Researcher: The target is an HdeA/HdeB family protein from Albimonas: MKRAIAMMTGALLALPAAAQAQSDAQDDMAAKVRSLALAIGNAYACTPEDGRTTFKEEAHHLFDLIVQDVGSDLAFLYATGVGYGSAVEASEIDCPAMLEQWEGIRTDYDLKAEE

The starting design is a 94-residue minibinder: SKISPLVEKVIDKLVPEIIKEIGEAEDEDAQKAVVYAQVIAFLNFFGPDDDDEVKEELLEYILEKLEKVIKDENALEVVLEVFEKFMEEIEEDN

Here is the predicted structure of the unmutated complex.
Amino acid sequence: MKRAIAMMTGALLALPAAAQAQSDAQDDMAAKVRSLALAIGNAYACTPEDGRTTFKEEAHHLFDLIVQDVGSDLAFLYATGVGYGSAVEASEIDCPAMLEQWEGIRTDYDLKAEE
Amino acid sequence: SKISPLVEKVIDKLVPEIIKEIGEAEDEDAQKAVVYAQVIAFLNFFGPDDDDEVKEELLEYILEKLEKVIKDENALEVVLEVFEKFMEEIEEDN
Repeated sequence: MKRAIAMMTGALLALPAAAQAQSDAQDDMAAKVRSLALAIGNAYACTPEDGRTTFKEEAHHLFDLIVQDVGSDLAFLYATGVGYGSAVEASEIDCPAMLEQWEGIRTDYDLKAEE
Repeated sequence: SKISPLVEKVIDKLVPEIIKEIGEAEDEDAQKAVVYAQVIAFLNFFGPDDDDEVKEELLEYILEKLEKVIKDENALEVVLEVFEKFMEEIEEDN
């Protein structure tokens, strides 16, 4: 059961190519949001347990910014993309790269919560 | 309720998406996989890692909404089986 579920989850994450086949300006933005969200989710999977609450607070902060700036439909894609990316096993992820990308996003959007 | 109005709005989008994906799946194993994937994605994003009570409350709320709208007995059985596994996994971590 766990193997089949993990493989189906991985197959669902591979479907970004199908979404990109609907190319127009709005579909291009959705693809970018989905790709960013998947990377953020991967970074979460790479995050030690004692850092995960802070990570989620910052990811929720970005969710709020996306709702405000680009709308709830793209925010839903962001949230589910982060959730999907976080279900990937850390051993399948280039963790140094994903954590570096997340640090850049944290800085660019001023997401860091008070320490 | 511990479920915020924003999270409730997201669940309102999640429920029809789950139903759509169940209807598009070719067999029962695919149906279980899409239900599992959608729910785990939601819980990973909105559920706190260290508060199983909130996770259970979210699962119960999502299940309640799904039970109201799913008419197909086989689809309901799929949903119930997947949600039972989530509840068992949460309890085992305690």

The structures and binding effects here, however plausible, are computed predictions and not measurements.

What does K85E do to the binder?

Modeller: Predicted affinity is about the same. Position 85, on the binder's fourth helix, makes no lasting contact with the target as lysine or glutamate, so the charge reversal seems to go unfelt. The starting design remains the running best.

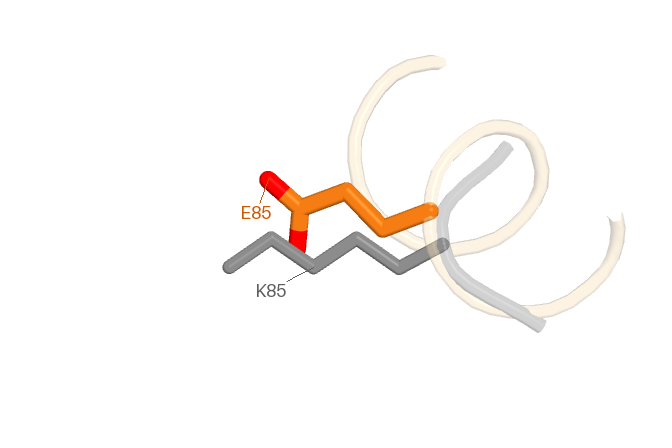
K85E, with no target residue near enough to draw; close-ups show old side chains in gray, new ones in orange and target residues in blue. The close-ups each come from a single predicted structure, whose polar contacts are dashed; the discussion ignores those that don't recur across predictions.

Researcher: What about L6N, on the first helix?

Modeller: That design is predicted to bind far better. Leu6 only packs against the target's Phe63. Asn6 keeps that contact, also rests against Val67 and hydrogen-bonds to Asp64. A small amide probably suits this spot, where nonpolar side chains sit beside an acidic one. This becomes the running best.

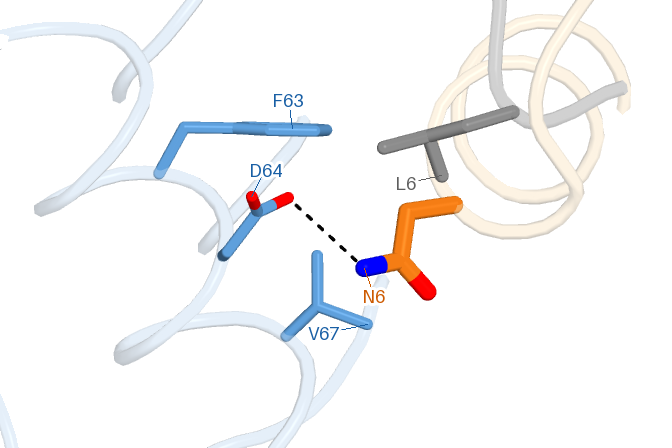
L6N with the target's Phe63, Asp64 and Val67.

Researcher: And A41L together with F45L, on the second helix?

Modeller: The pair is expected to reduce affinity sharply. In the running best, Ala41 lies against the target's Thr80, Gly83 and Tyr84, while Phe45 nestles among Ala59, His60, Phe63, Tyr78, Ala79 and Val82, with a backbone hydrogen bond to His60. The new design has no reliable modelled placement. Crowding at 41 or losing the ring at 45 could be responsible.

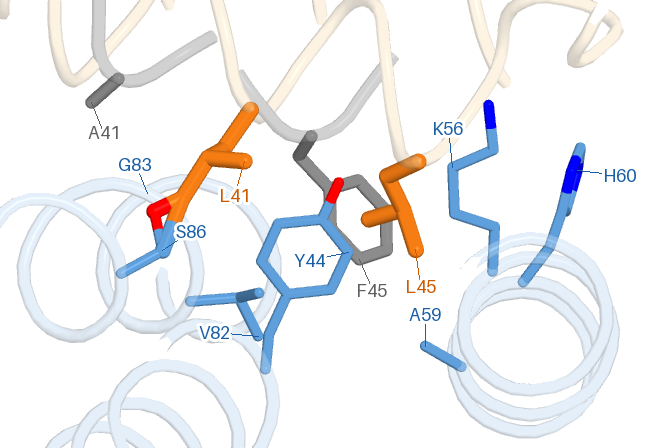
F45L and A41L with target residues including Ala59, His60, Val82 and Gly83.

Researcher: How does E17D fare?

Modeller: It is expected to be a weaker binder. Glu17, on the first helix, leans on the target's Phe76, and so does Asp17, so the contacts don't explain the drop. Aspartate is generally less favorable in a helix, which may contribute.

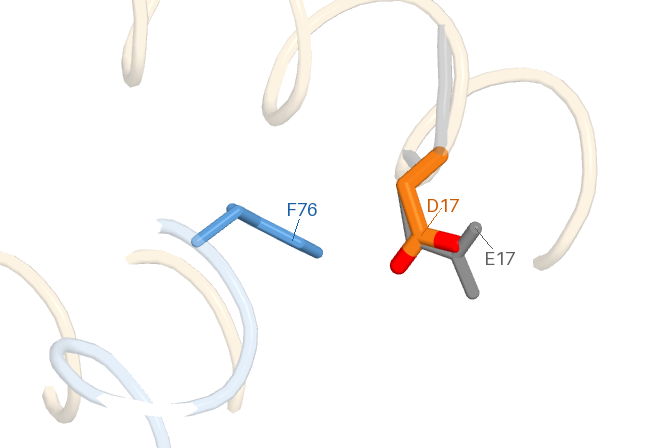
E17D with the target's Phe76.

Researcher: Suppose D27S is combined with F46M.

Modeller: The design is predicted to bind worse. Loop position 27 has no persistent target contact either way. Phe46, on the second helix, packs against the target's Phe63 and Ala79, whereas Met46 retains only Phe63. The binder's Asn6 also loses Phe63, and its Asn44 loses a hydrogen bond to the target's Gly83 backbone. That points toward F46M, though the swaps aren't separated.

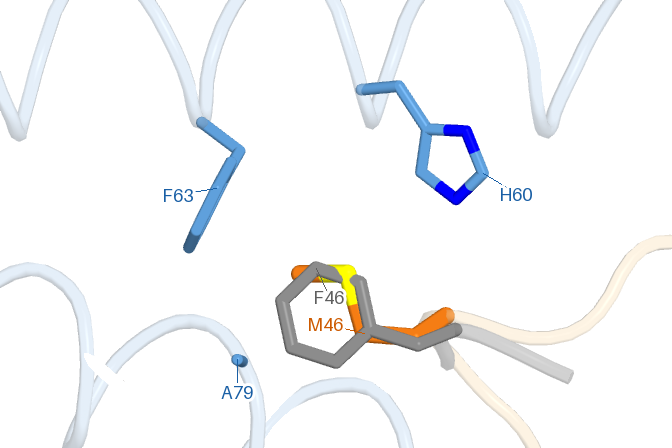
F46M with the target's His60, Phe63 and Ala79.

Researcher: What does F46A do alone?

Modeller: It is expected to reduce affinity greatly. Alanine gives up the target's Phe63 and Ala79 and merely grazes His60. The binder's Val7 picks up contact with Phe63, but that apparently cannot replace the surface an aromatic ring covers.

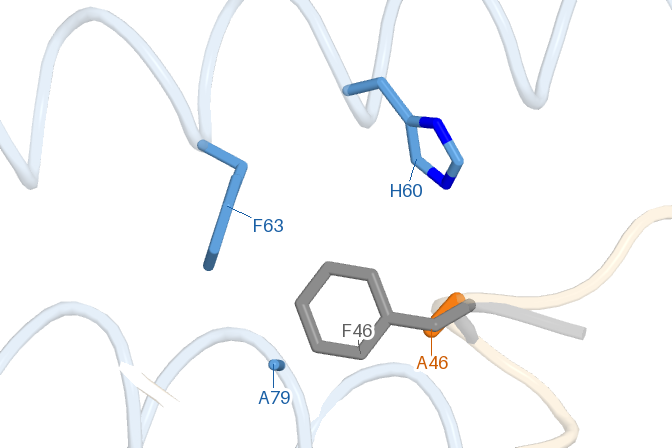
F46A with the target's His60, Phe63 and Ala79.

Researcher: And A37I, earlier in that helix?

Modeller: This is expected to be a much weaker binder. Ala37 only brushes the target's Tyr84, and with isoleucine the binder has no dependable modelled position on the target. A bulky side chain branching next to the backbone may fit poorly here, but that is a guess.

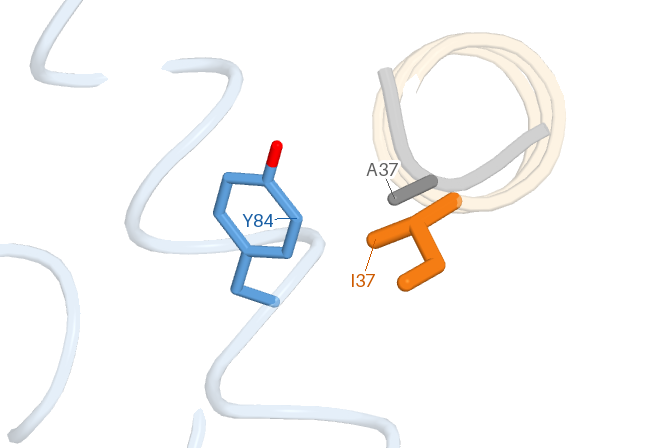
A37I laid onto the earlier design's pose, with the target's Tyr84.

Researcher: What happens with N6Q?

Modeller: It is predicted to bind far worse than the running best. Gln6 still hydrogen-bonds to the target's Asp64 but no longer packs against Phe63 or Val67. Leucine offers packing alone and glutamine the bond alone, so asparagine's advantage probably lies in having the right length to do both.

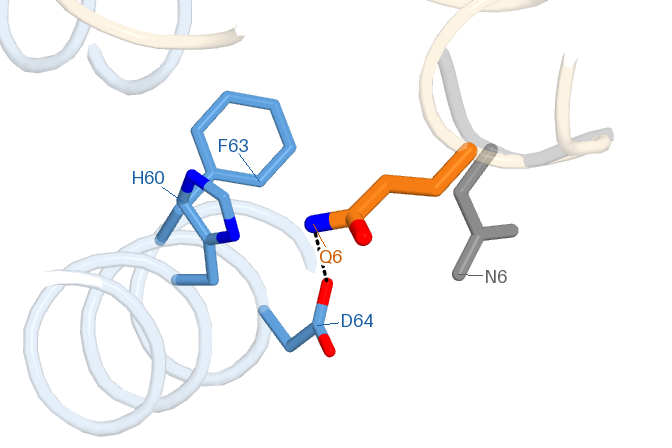
N6Q with the target's His60, Phe63 and Asp64.

Researcher: How about F46L?

Modeller: A large reduction in affinity is expected. Leu46 still touches the target's Phe63 and Ala79, but the binder's Asn44 loses its bond to the Gly83 backbone. The flat ring may seat this end of the helix in a way leucine cannot, even with the same partners.

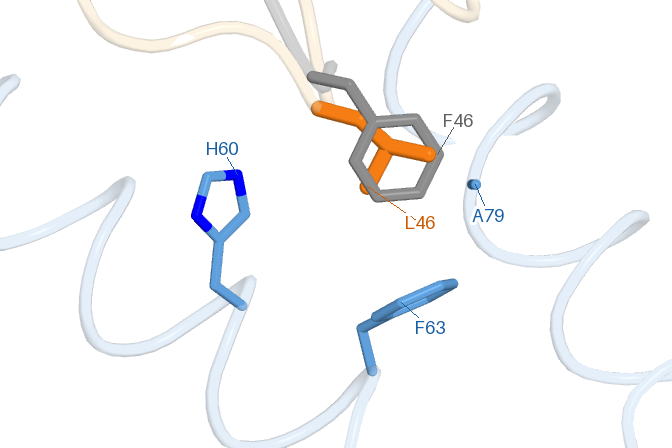
F46L with the target's His60, Phe63 and Ala79.

Researcher: What comes of K13L with F45Q?

Modeller: That design is expected to be a far weaker binder. Lys13, on the first helix, normally lies against the target's Ser72, Asp73 and Phe76 and forms a salt bridge with Asp73. Leucine removes that charge, while glutamine puts a polar group in Phe45's largely nonpolar pocket. No trustworthy bound arrangement emerges, and either swap could be the cause.

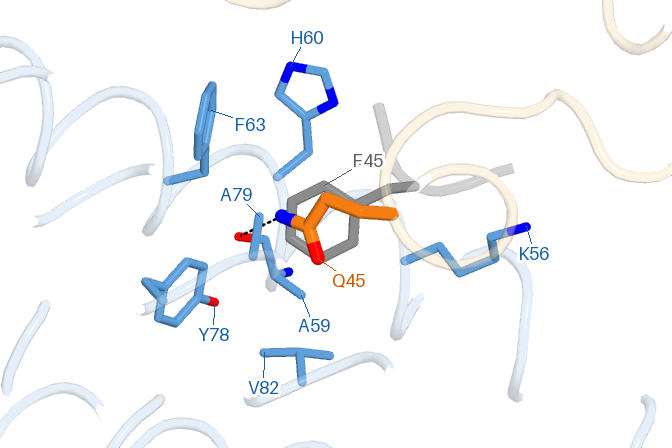
F45Q with target residues including Ala59, Phe63, Tyr78 and Val82.

Researcher: And A41H?

Modeller: It is predicted to bind about as well, and the running best stays. His41 keeps Ala41's contact with the target's Tyr84 but lets go of Thr80 and Gly83. Perhaps its ring against the tyrosine offsets the loss. Evidently this position can take something larger than alanine.

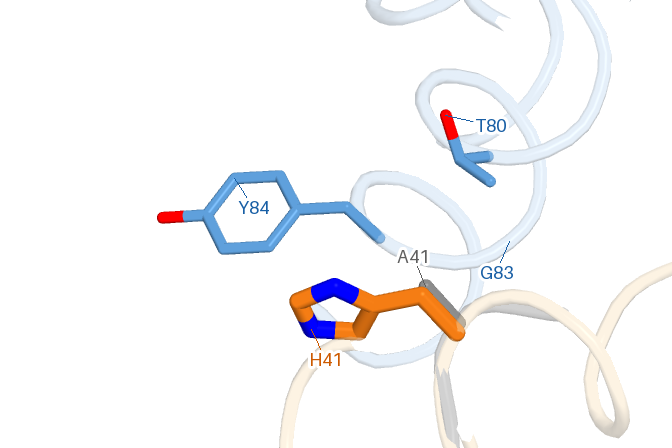
A41H with the target's Thr80, Gly83 and Tyr84.

Researcher: What does F45T do?

Modeller: It is expected to reduce affinity steeply. Where Phe45 fills the pocket, Thr45 just skims the target's Lys56, His60 and Val82. The binder's Phe46 gains contact with His60, but Asn44 loses its bond to the Gly83 backbone. Threonine is probably too small and polar for this site.

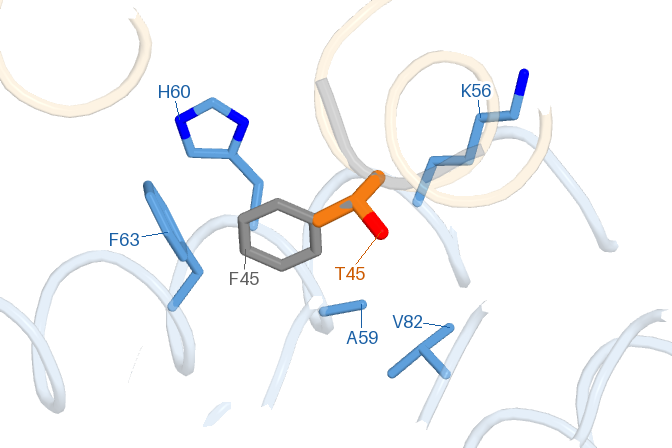
F45T with the target's Lys56, Ala59, His60, Phe63 and Val82.

Researcher: And F45L paired with D49H?

Modeller: The combination is predicted to bind much worse. Leu45 keeps the target's Ala59, Tyr78, Ala79 and Val82 but loses His60 and Phe63. In the following loop, Asp49 has a salt bridge to the target's Lys56 and a hydrogen bond to its Tyr44; His49 trades these for a bond to the target's Glu49.

Nearby, the binder's Asn44 leaves Gly83 for Ser86, Ala41 loses Tyr84, and Phe46 gains His60. Both the underfilled pocket and the missing charge pair could matter.

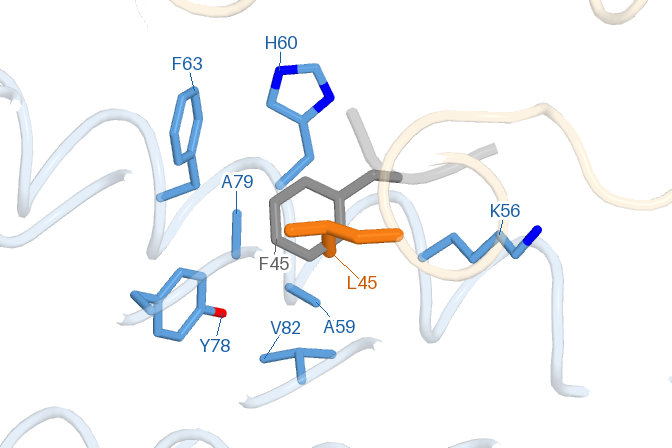
F45L with target residues including Ala59, His60, Phe63 and Tyr78.

Researcher: What about L14I with A37L?

Modeller: Together they are expected to make a much weaker binder. Ile14, on the first helix, rests on the target's Phe76 as Leu14 does, and Leu37 grazes Tyr84 as Ala37 does. Elsewhere the binder's Asn6 loses Phe63 and Phe46 gains His60. The helices may sit differently, but these contacts don't reveal which swap is responsible.

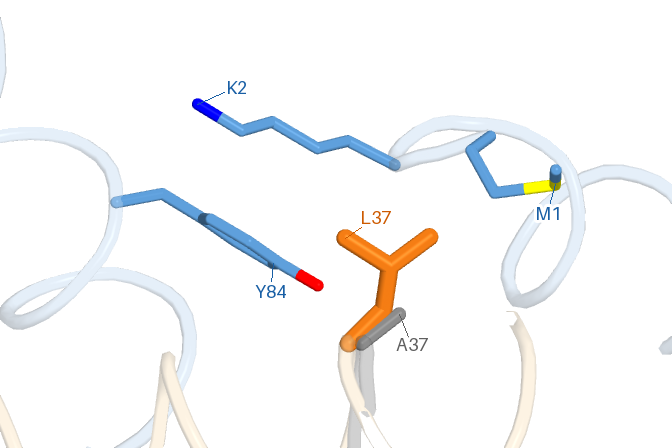
A37L with the target's Met1, Lys2 and Tyr84.

Researcher: How do V54Y and K85E fare together?

Modeller: They are expected to enhance affinity, and this design becomes the running best, with Asn6 retained. Neither position 54, on the third helix, nor position 85 holds a steady target contact before or after, so the contacts leave the gain unexplained. K85E alone is neutral in the starting design, which hints at Tyr54, perhaps acting through the binder's own fold, but V54Y is not seen alone.

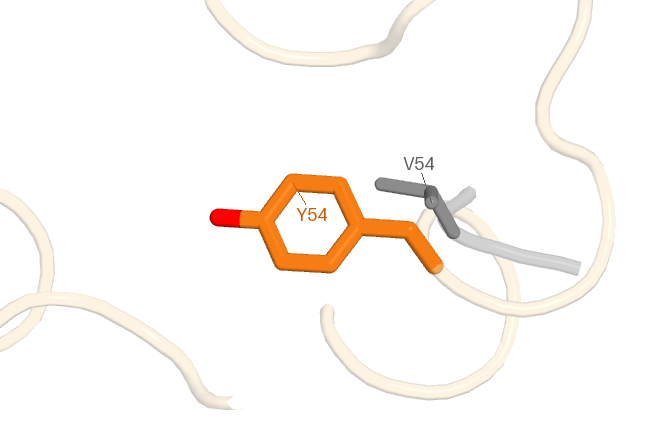
V54Y, with no target residue near enough to draw.

Researcher: What does N44T do to that design?

Modeller: It is predicted to bind far worse. Thr44, on the second helix, preserves Asn44's backbone hydrogen bond to the target's Lys56 and its packing on Gly83. What disappears is the hydrogen bond to the Gly83 backbone. Threonine's hydroxyl probably cannot reach as far as asparagine's amide.

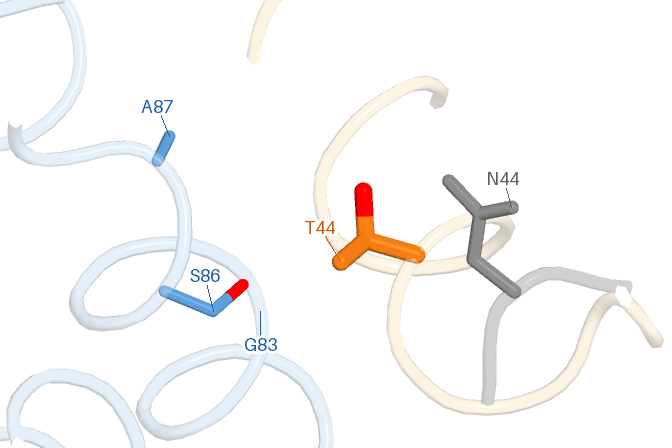
N44T with the target's Gly83, Ser86 and Ala87.

Researcher: And A37N?

Modeller: Expected affinity is essentially unchanged, so the swap isn't kept. Like alanine, Asn37 makes only glancing contact with the target's Tyr84. Since asparagine is tolerated, the trouble with isoleucine seems more about shape or nonpolar bulk than simply being larger than alanine.

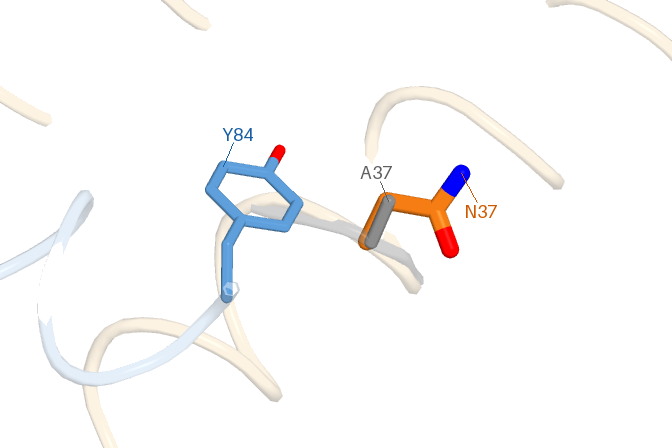
A37N with the target's Tyr84.

Researcher: What about E17K with F46P?

Modeller: This is expected to be a far weaker binder. Lys17 keeps Glu17's contact with the target's Phe76, but Pro46 abandons Phe63 and Ala79 for Lys56. The binder's Val7, Val10 and Phe42 gain contacts with Phe63, Ala75 and Ala79 respectively, while Asn6 loses Phe63 and Ala41 loses Gly83 and Tyr84. Proline removes the aromatic ring and may distort the helix end, though the charge reversal could also contribute.

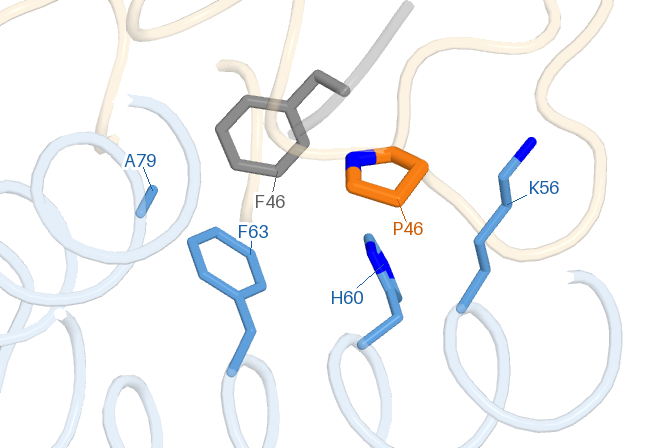
F46P with the target's Lys56, His60, Phe63 and Ala79.

Researcher: And K13S?

Modeller: It is expected to reduce affinity. Ser13 still touches the target's Phe76, but loses Ser72 and replaces the Asp73 salt bridge with a hydrogen bond. The binder's Val10 gains Ala75, while Ala41 loses Gly83. A short, neutral side chain seems only a partial substitute for lysine's reach and charge.

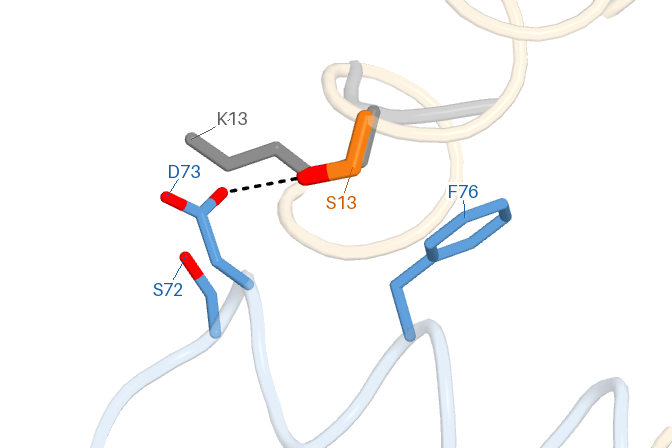
K13S with the target's Ser72, Asp73 and Phe76.

Researcher: Which design comes out best overall?

Modeller: The one carrying L6N, V54Y and K85E. It is predicted to bind far better than the start, with a confidently modelled interface.

Its sequence is: SKISPNVEKVIDKLVPEIIKEIGEAEDEDAQKAVVYAQVIAFLNFFGPDDDDEYKEELLEYILEKLEKVIKDENALEVVLEVFEEFMEEIEEDN

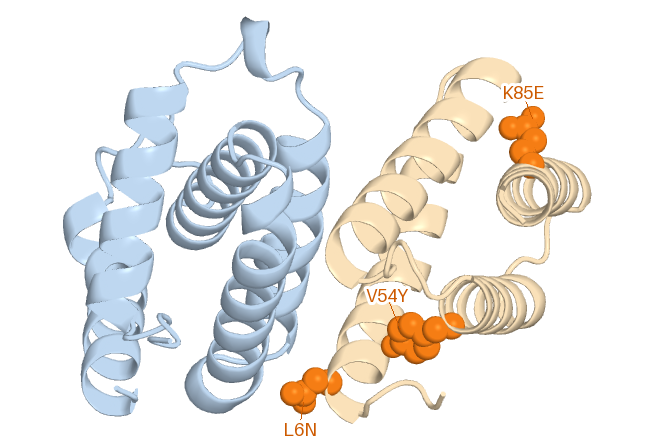
The final complex, with the target pale blue, the binder pale orange and side chains that differ from the start as orange spheres.

Researcher: So what does this target want from a binder?

Modeller: The predictions favor an aromatic core on the binder's second helix, with Phe45 filling the pocket lined by the target's Ala59, His60, Phe63, Tyr78, Ala79 and Val82, and Phe46 covering Phe63 and Ala79. Beside them, Asn44 supplies an amide for the target's Gly83 backbone, and the backbones of Asn44 and Gly47 bond to Lys56.

On the first helix, they favor a short amide at 6, which both packs and bonds to the target's Asp64, and a long, positive side chain at 13, facing Asp73. The binder's Val10, Leu14 and Glu17 gather around the target's Phe76. There is some latitude at binder positions 41, for histidine, and 37, for asparagine, while Tyr54 with Glu85 is favored for reasons the contacts don't show.

The predictions argue against giving up either phenylalanine, lengthening Asn6, replacing Asn44 with threonine, shortening Lys13 or Glu17, or placing isoleucine at 37.